Scientist: What surface of the target does this binder cover?

Colleague: Mostly a face of β-strands, with neighbouring loops, on a DUF2262 domain-containing protein from Xanthocytophaga. It mixes aromatic, polar and charged side chains. All structures and binding changes here are computed, with no measurement to confirm them.

Scientist: The target sequence is: MSLQEYTLNQQLGSYEKNALIFSNQVRIAFDEQETALFDLEEYTLQIEQRLDWVKSNKELLDAELFALYPGYLEDEDDWEENPISEQEFVNRIQIDGINFFQDLSFQIFYNDGDTFWGHSIIIEVNENCDIDQTTIWG

The starting design, a helical minibinder of 77 residues, is: SEEERREELVKELIRYFKLAFQYNPAFVDPFSIVIDKINVEDAEKLLEVVRKVVELGDDETVREFKEKLEELVEKYQ

Predicted complex (target, then binder):
Amino acid sequence: MSLQEYTLNQQLGSYEKNALIFSNQVRIAFDEQETALFDLEEYTLQIEQRLDWVKSNKELLDAELFALYPGYLEDEDDWEENPISEQEFVNRIQIDGINFFQDLSFQIFYNDGDTFWGHSIIIEVNENCDIDQTTIWG
Amino acid sequence: SEEERREELVKELIRYFKLAFQYNPAFVDPFSIVIDKINVEDAEKLLEVVRKVVELGDDETVREFKEKLEELVEKYQ
């Protein structure tokens, strides 16, 4: 295998590994079909550089999460009685995955700690490490 | 054959899942449990729902997919 740290998930067709980011185990993935590049060693080196950017820019990423807090509160009927604080919201939001595309743009996945069925937050970042969009799913 | 039909449906499920969720960890493991064992009838129903997620992408279709996936995880795990 040309990818020493990655395991091919044959069922889904993705290369996957785990990395420790912000004290969480994070699934790093890319589609095997997006590895049409003939130099997979260079592609994974470029992924590592972007993972370093993520690790170095927690404050910037947290700012994206903080910006979602007002909308999150307005959408939750269950918080009428005891709304969670801004700090509790950020503390519940855990990074759990990063998916890379062939052009080296990537998506950073967070969950809100409620379970598989809770909210997912997605920060989309281009290949130059500019944040393009942040969305909530769920 | 039924197994060939099942394999075709699983391929389509994976394609649409990738378009809709792009290896989002919240969905990857539950989805994998289901498609490993899913029968033809359930695969057809799940495919209909995930196609709606790709087409519409709204909260209602995502919740519909989550509910269906949860049902199937309980059935197949």

Call the best design so far the template, and compare each mutant with it. Is predicted binding lower or higher after the binder mutation Phe27Asn?

Colleague: Much lower, with no reliable docking. Phe27, in helix 2, rests against the target's Phe116. A small polar amide probably cannot replace that aromatic contact.

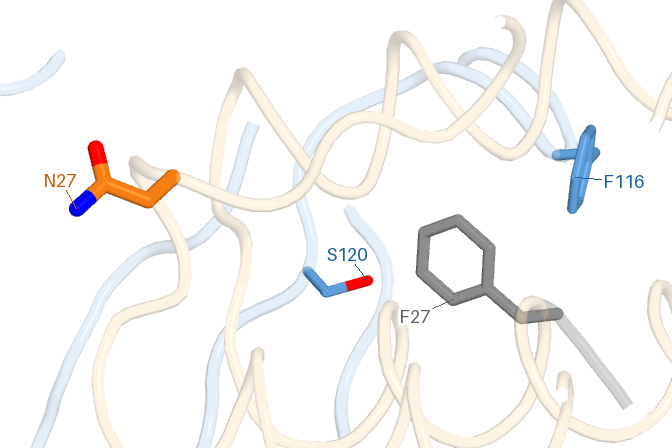
Phe27Asn near target Phe116 and Ser120, with the old side chain gray, the new one orange and target residues blue. Each close-up shows one of several predicted models, with close polar atoms joined by dashes; only those that persist from model to model count as bonds in the text.

Scientist: Does Asn24Glu improve predicted binding?

Colleague: No, it weakens it. At this loop position, both residues touch target Phe109 and hydrogen-bond to target Ser120. The contacts don't explain the drop, though a charge may be harder to bury there than a neutral amide.

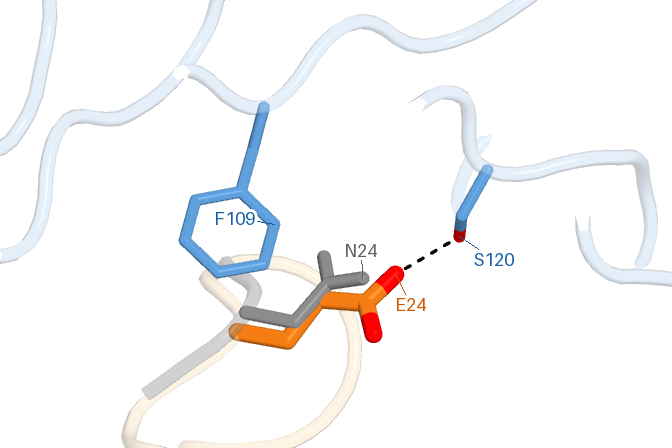
Asn24Glu with target Phe109 and Ser120.

Scientist: How does modelled binding shift, if at all, with Pro25Ala?

Colleague: Sharply downward, and no convincing complex forms. Pro25 sits on the target's Asp96, Gly97 and Phe109. Alanine offers less surface, and may also lose the backbone restraint that starts helix 2.

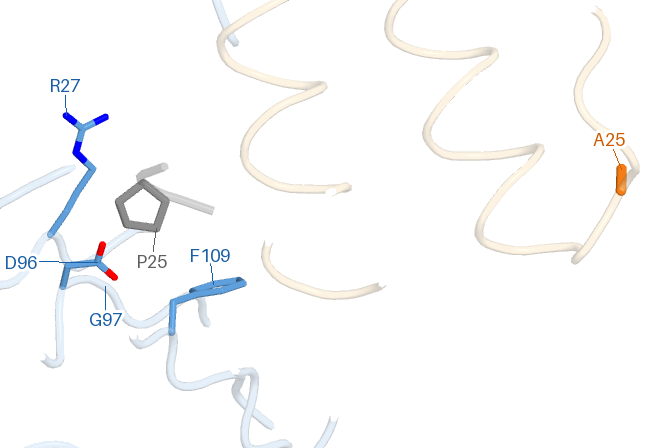
Pro25Ala overlaid on the template's pose, with target Arg27, Asp96, Gly97 and Phe109.

Scientist: Is expected binding lower or higher after Val62Thr?

Colleague: Far lower, leaving the binder's placement uncertain. Val62, in helix 4, leans on target Trp137. Threonine has a similar shape but trades a methyl for a hydroxyl, which suggests this spot needs to stay nonpolar.

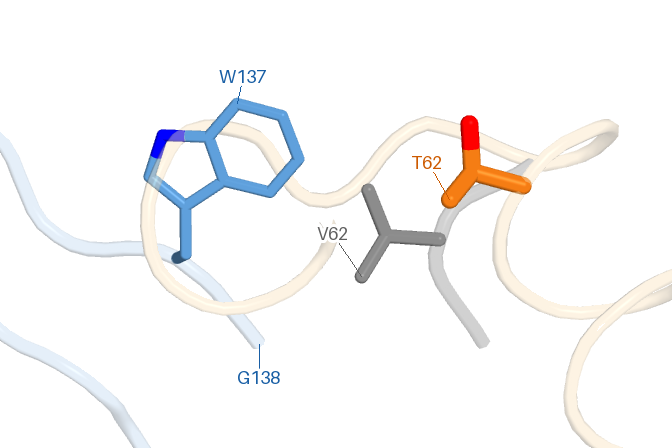
Val62Thr overlaid on the template's pose, with target Trp137 and Gly138.

Scientist: Is Ile35Asn predicted to bind better?

Colleague: No, much worse, without a dependable binding mode. Ile35, in helix 2, lies against target Gln11. Although glutamine ends in an amide, its stem is hydrocarbon, and isoleucine may cover that better than asparagine can.

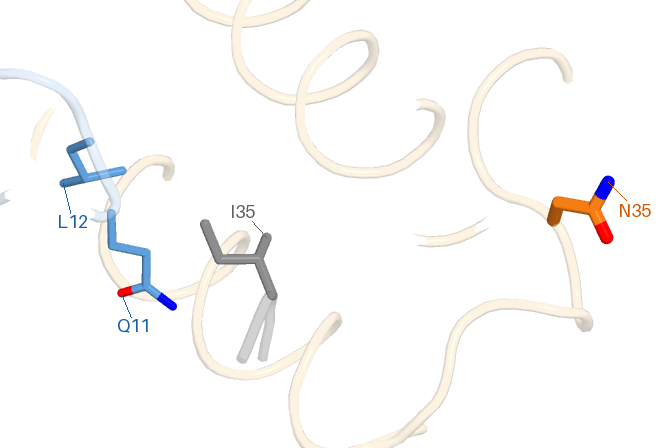
Ile35Asn overlaid on the template's pose, with target Gln11 and Leu12.

Scientist: Which way does Phe31Tyr move computed binding, if at all?

Colleague: Steeply down, and the docking becomes unreliable. Phe31, also in helix 2, meets the target's Leu12. Tyrosine keeps the ring, so its added hydroxyl presumably lacks room or a hydrogen-bond partner.

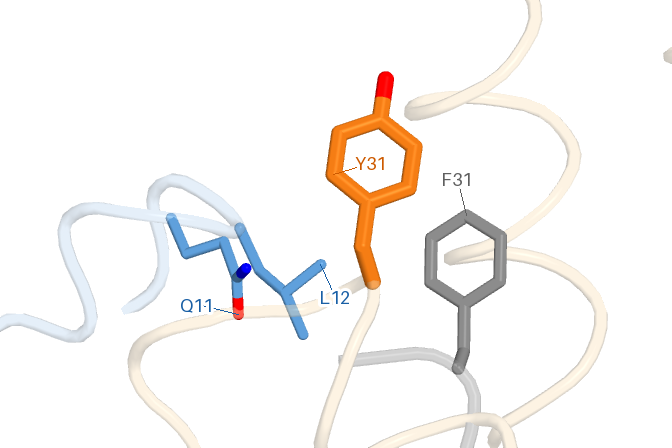
Phe31Tyr overlaid on the template's pose, with target Gln11 and Leu12.

Scientist: After Ala26Arg, is predicted binding lower or higher?

Colleague: Much lower, with no credible complex. Ala26, in helix 2, only grazes target Asp96, Phe116 and Ser120. The aspartate might look like a partner, but arginine's broad, charged tip may be difficult to accommodate here.

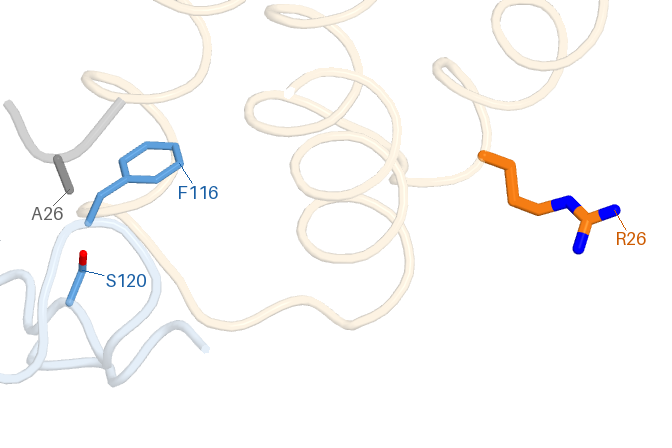
Ala26Arg overlaid on the template's pose, with target Phe116 and Ser120.

Scientist: Does Ser32Thr help binding in the model?

Colleague: No, it hurts badly, and the binder finds no clear position. Ser32, in helix 2, hydrogen-bonds to target Gln11 through both backbone and side chain. Threonine retains a hydroxyl, but its extra methyl could disturb that geometry or the helix itself.

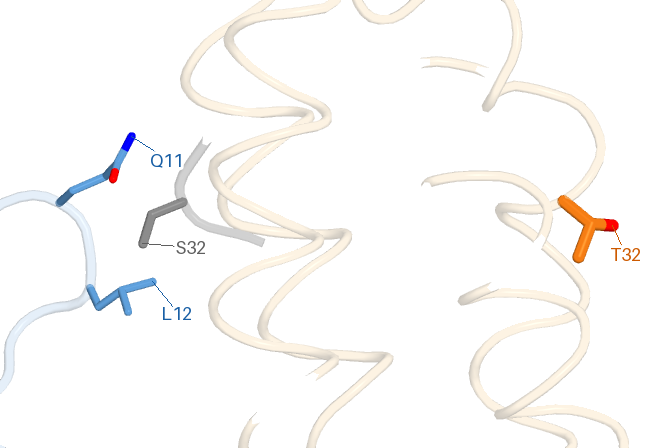
Ser32Thr overlaid on the template's pose, with target Gln11 and Leu12.

Scientist: Can you tell me whether predicted binding shifts with Ala26Met?

Colleague: It shifts upward, and this mutant becomes the template. Where alanine hardly reached the target, methionine settles against its His119 and Ser120. Set beside arginine, this suggests there is room for a longer side chain, provided it is slender and uncharged.

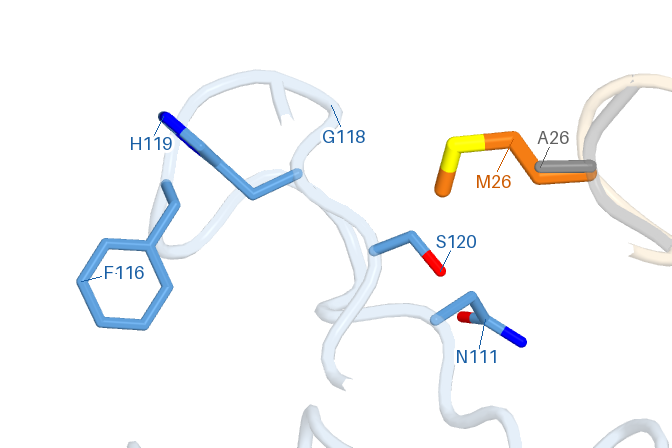
Ala26Met with target Asn111, Phe116, Gly118, His119 and Ser120.

Scientist: With Met26 in place, is modelled binding lower or higher after Phe21Trp?

Colleague: Far lower, with no trustworthy docking. Phe21, in helix 1, presses on target Trp137. Tryptophan is aromatic too, but its double ring may be too large for a spot that the binder's Val62 also approaches.

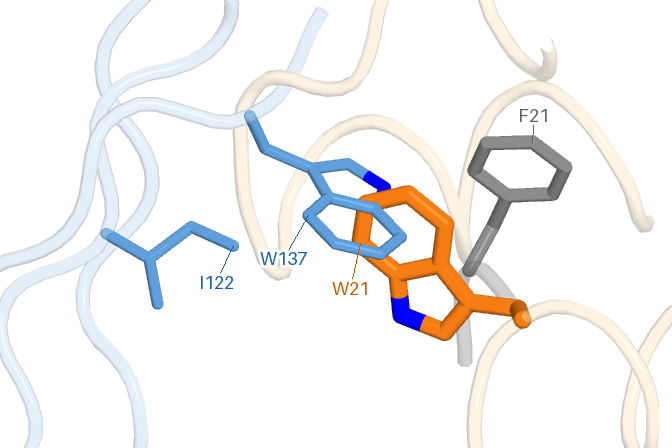
Phe21Trp overlaid on the template's pose, with target Ile122 and Trp137.

Scientist: Would Ile35Ser be expected to bind better?

Colleague: No, far worse, and the complex is poorly defined. Like asparagine, serine puts a polar group where isoleucine covered target Gln11. Both results point to a need for hydrophobic bulk, whether for that contact or for the binder's own fold.

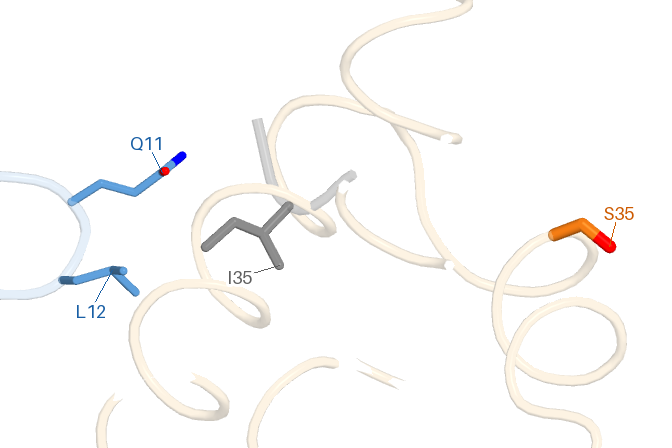
Ile35Ser overlaid on the template's pose, with target Gln11 and Leu12.

Scientist: How does Phe31Tyr shift predicted binding on this template?

Colleague: Strongly downward again, with no settled placement. Phe31 still contacts target Leu12, and having Met26 apparently does nothing to make the hydroxyl acceptable.

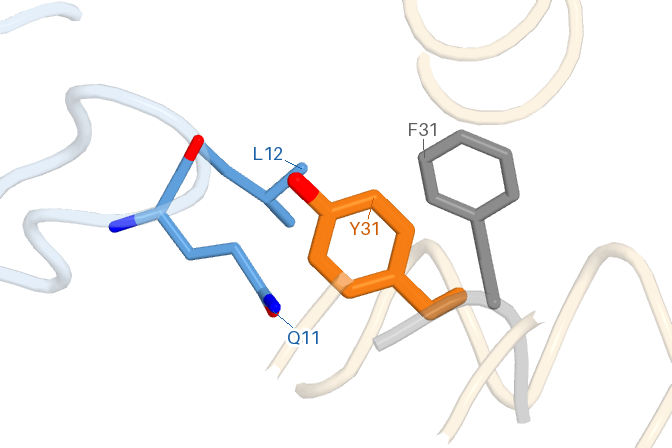
Phe31Tyr overlaid on the Met26 template's pose, with target Gln11 and Leu12.

Scientist: Is computed binding lower or higher after Val53Tyr?

Colleague: Much lower, without a reliable complex. Val53, in helix 3, has no consistent contact with the target, so no lost contact explains this. A bulky ring might disrupt how the binder's helices fit together.

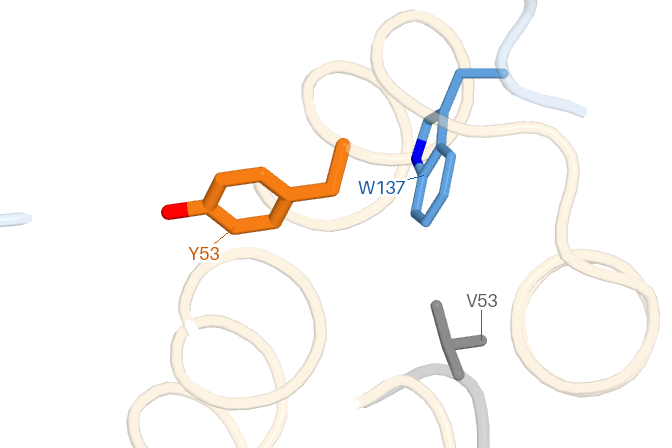
Val53Tyr overlaid on the template's pose, with target Trp137.

Scientist: Does Gln22Asn make for better predicted binding?

Colleague: Yes, binding goes up, and the mutation joins Met26 in the template. In the loop after helix 1, Gln22 was touching target Phe101. Asparagine keeps that contact and also meets target Gln107, forming a hydrogen bond. Being one carbon shorter seems to place the amide better. Nearby, the binder's Pro25 gains contact with target Arg27.

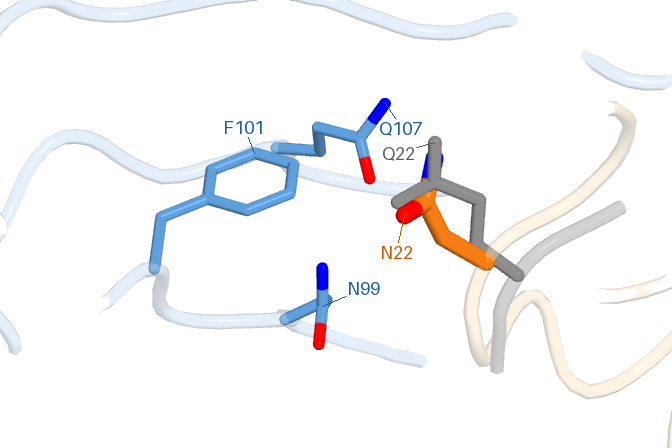
Gln22Asn with target Asn99, Phe101 and Gln107.

Scientist: What shift, if any, is expected with Phe21Glu?

Colleague: A large one downward. The ring contact with target Trp137 disappears, and the new carboxylate sits near target Glu124, where repulsion is likely. The binder's Asn22 loses its Phe101 contact and its hydrogen bond to Gln107, while Tyr23 loses a bond to the target's Gly13 backbone. New contacts from binder Tyr23, Asn24 and Met26 evidently don't compensate. With the tryptophan result, this suggests position 21 needs both the right size and a nonpolar character.

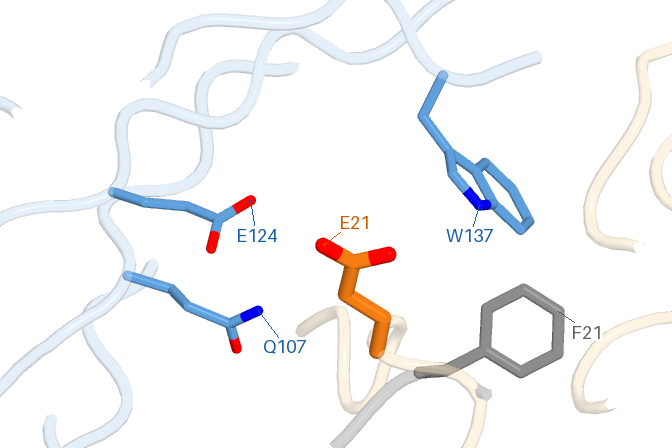
Phe21Glu with target Gln107, Glu124 and Trp137.

Scientist: Is predicted binding lower or higher after Tyr23Arg?

Colleague: Far lower. From the binder's loop, Tyr23 lies across target Ser14, Ala29, Asp31 and Asn99, hydrogen-bonding to Asp31 and the backbone of Leu12 and Gly13. Arginine makes salt bridges with target Asp31 and Glu34 and a hydrogen bond to Asn99, but gives up those backbone bonds and much of the packing. Binder Pro25, Met26 and Asp59 each lose a contact too. The ring's close fit appears to be worth more than the charge pairs.

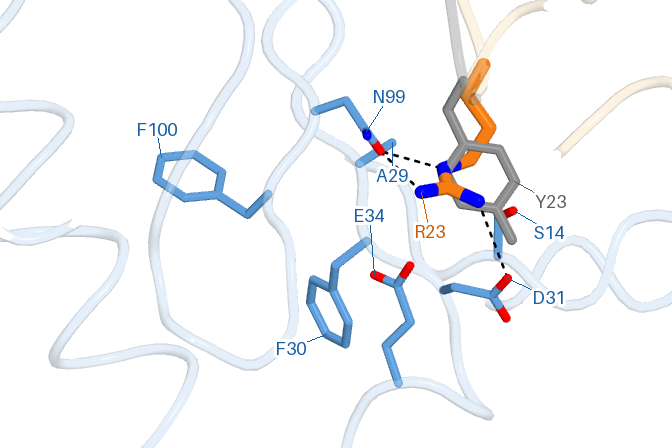
Tyr23Arg with target Ser14, Ala29, Phe30, Asp31, Glu34, Asn99 and Phe100.

Scientist: Which design comes out best overall?

Colleague: The one carrying Gln22Asn + Ala26Met. It is predicted to bind far better than the start, with a confidently modelled interface. Its sequence is: SEEERREELVKELIRYFKLAFNYNPMFVDPFSIVIDKINVEDAEKLLEVVRKVVELGDDETVREFKEKLEELVEKYQ

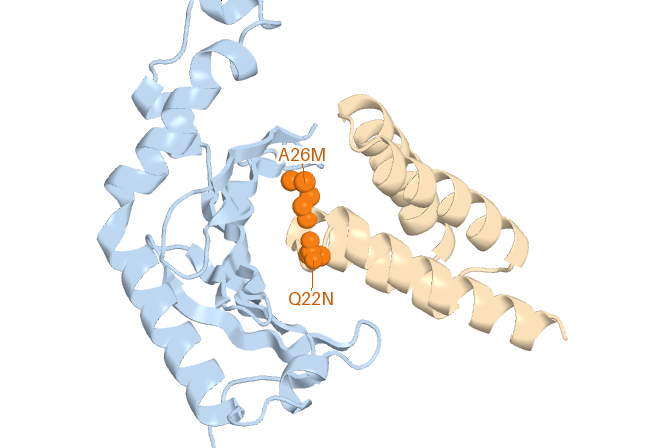
The final complex, with the target pale blue, the binder pale orange and the side chains at binder positions 22 and 26 as orange spheres.

Scientist: So what does this target want from a binder?

Colleague: The predictions favor a closely fitted stretch from binder positions 21 to 26. That means a short amide at 22 for target Gln107, tyrosine at 23 for the Leu12 and Gly13 backbone and Asp31, and neutral asparagine at 24 for Ser120. Proline at 25 covers target Gly97 and Phe109, and flexible, uncharged methionine at 26 reaches Asn111, His119 and Ser120.

Around that stretch, they favor nonpolar side chains: binder Phe21 and Val62 on target Trp137, Phe31 on Leu12, and Ile35 on Gln11. Binder Phe27, Ser32 and Val53 are also best kept, although none makes a steady target contact in the final model.

They argue against polar groups at those hydrophobic contacts, extra bulk at 21, 32 or 53, and charge at 21, 23, 24 or 26, even when a salt bridge looks within reach.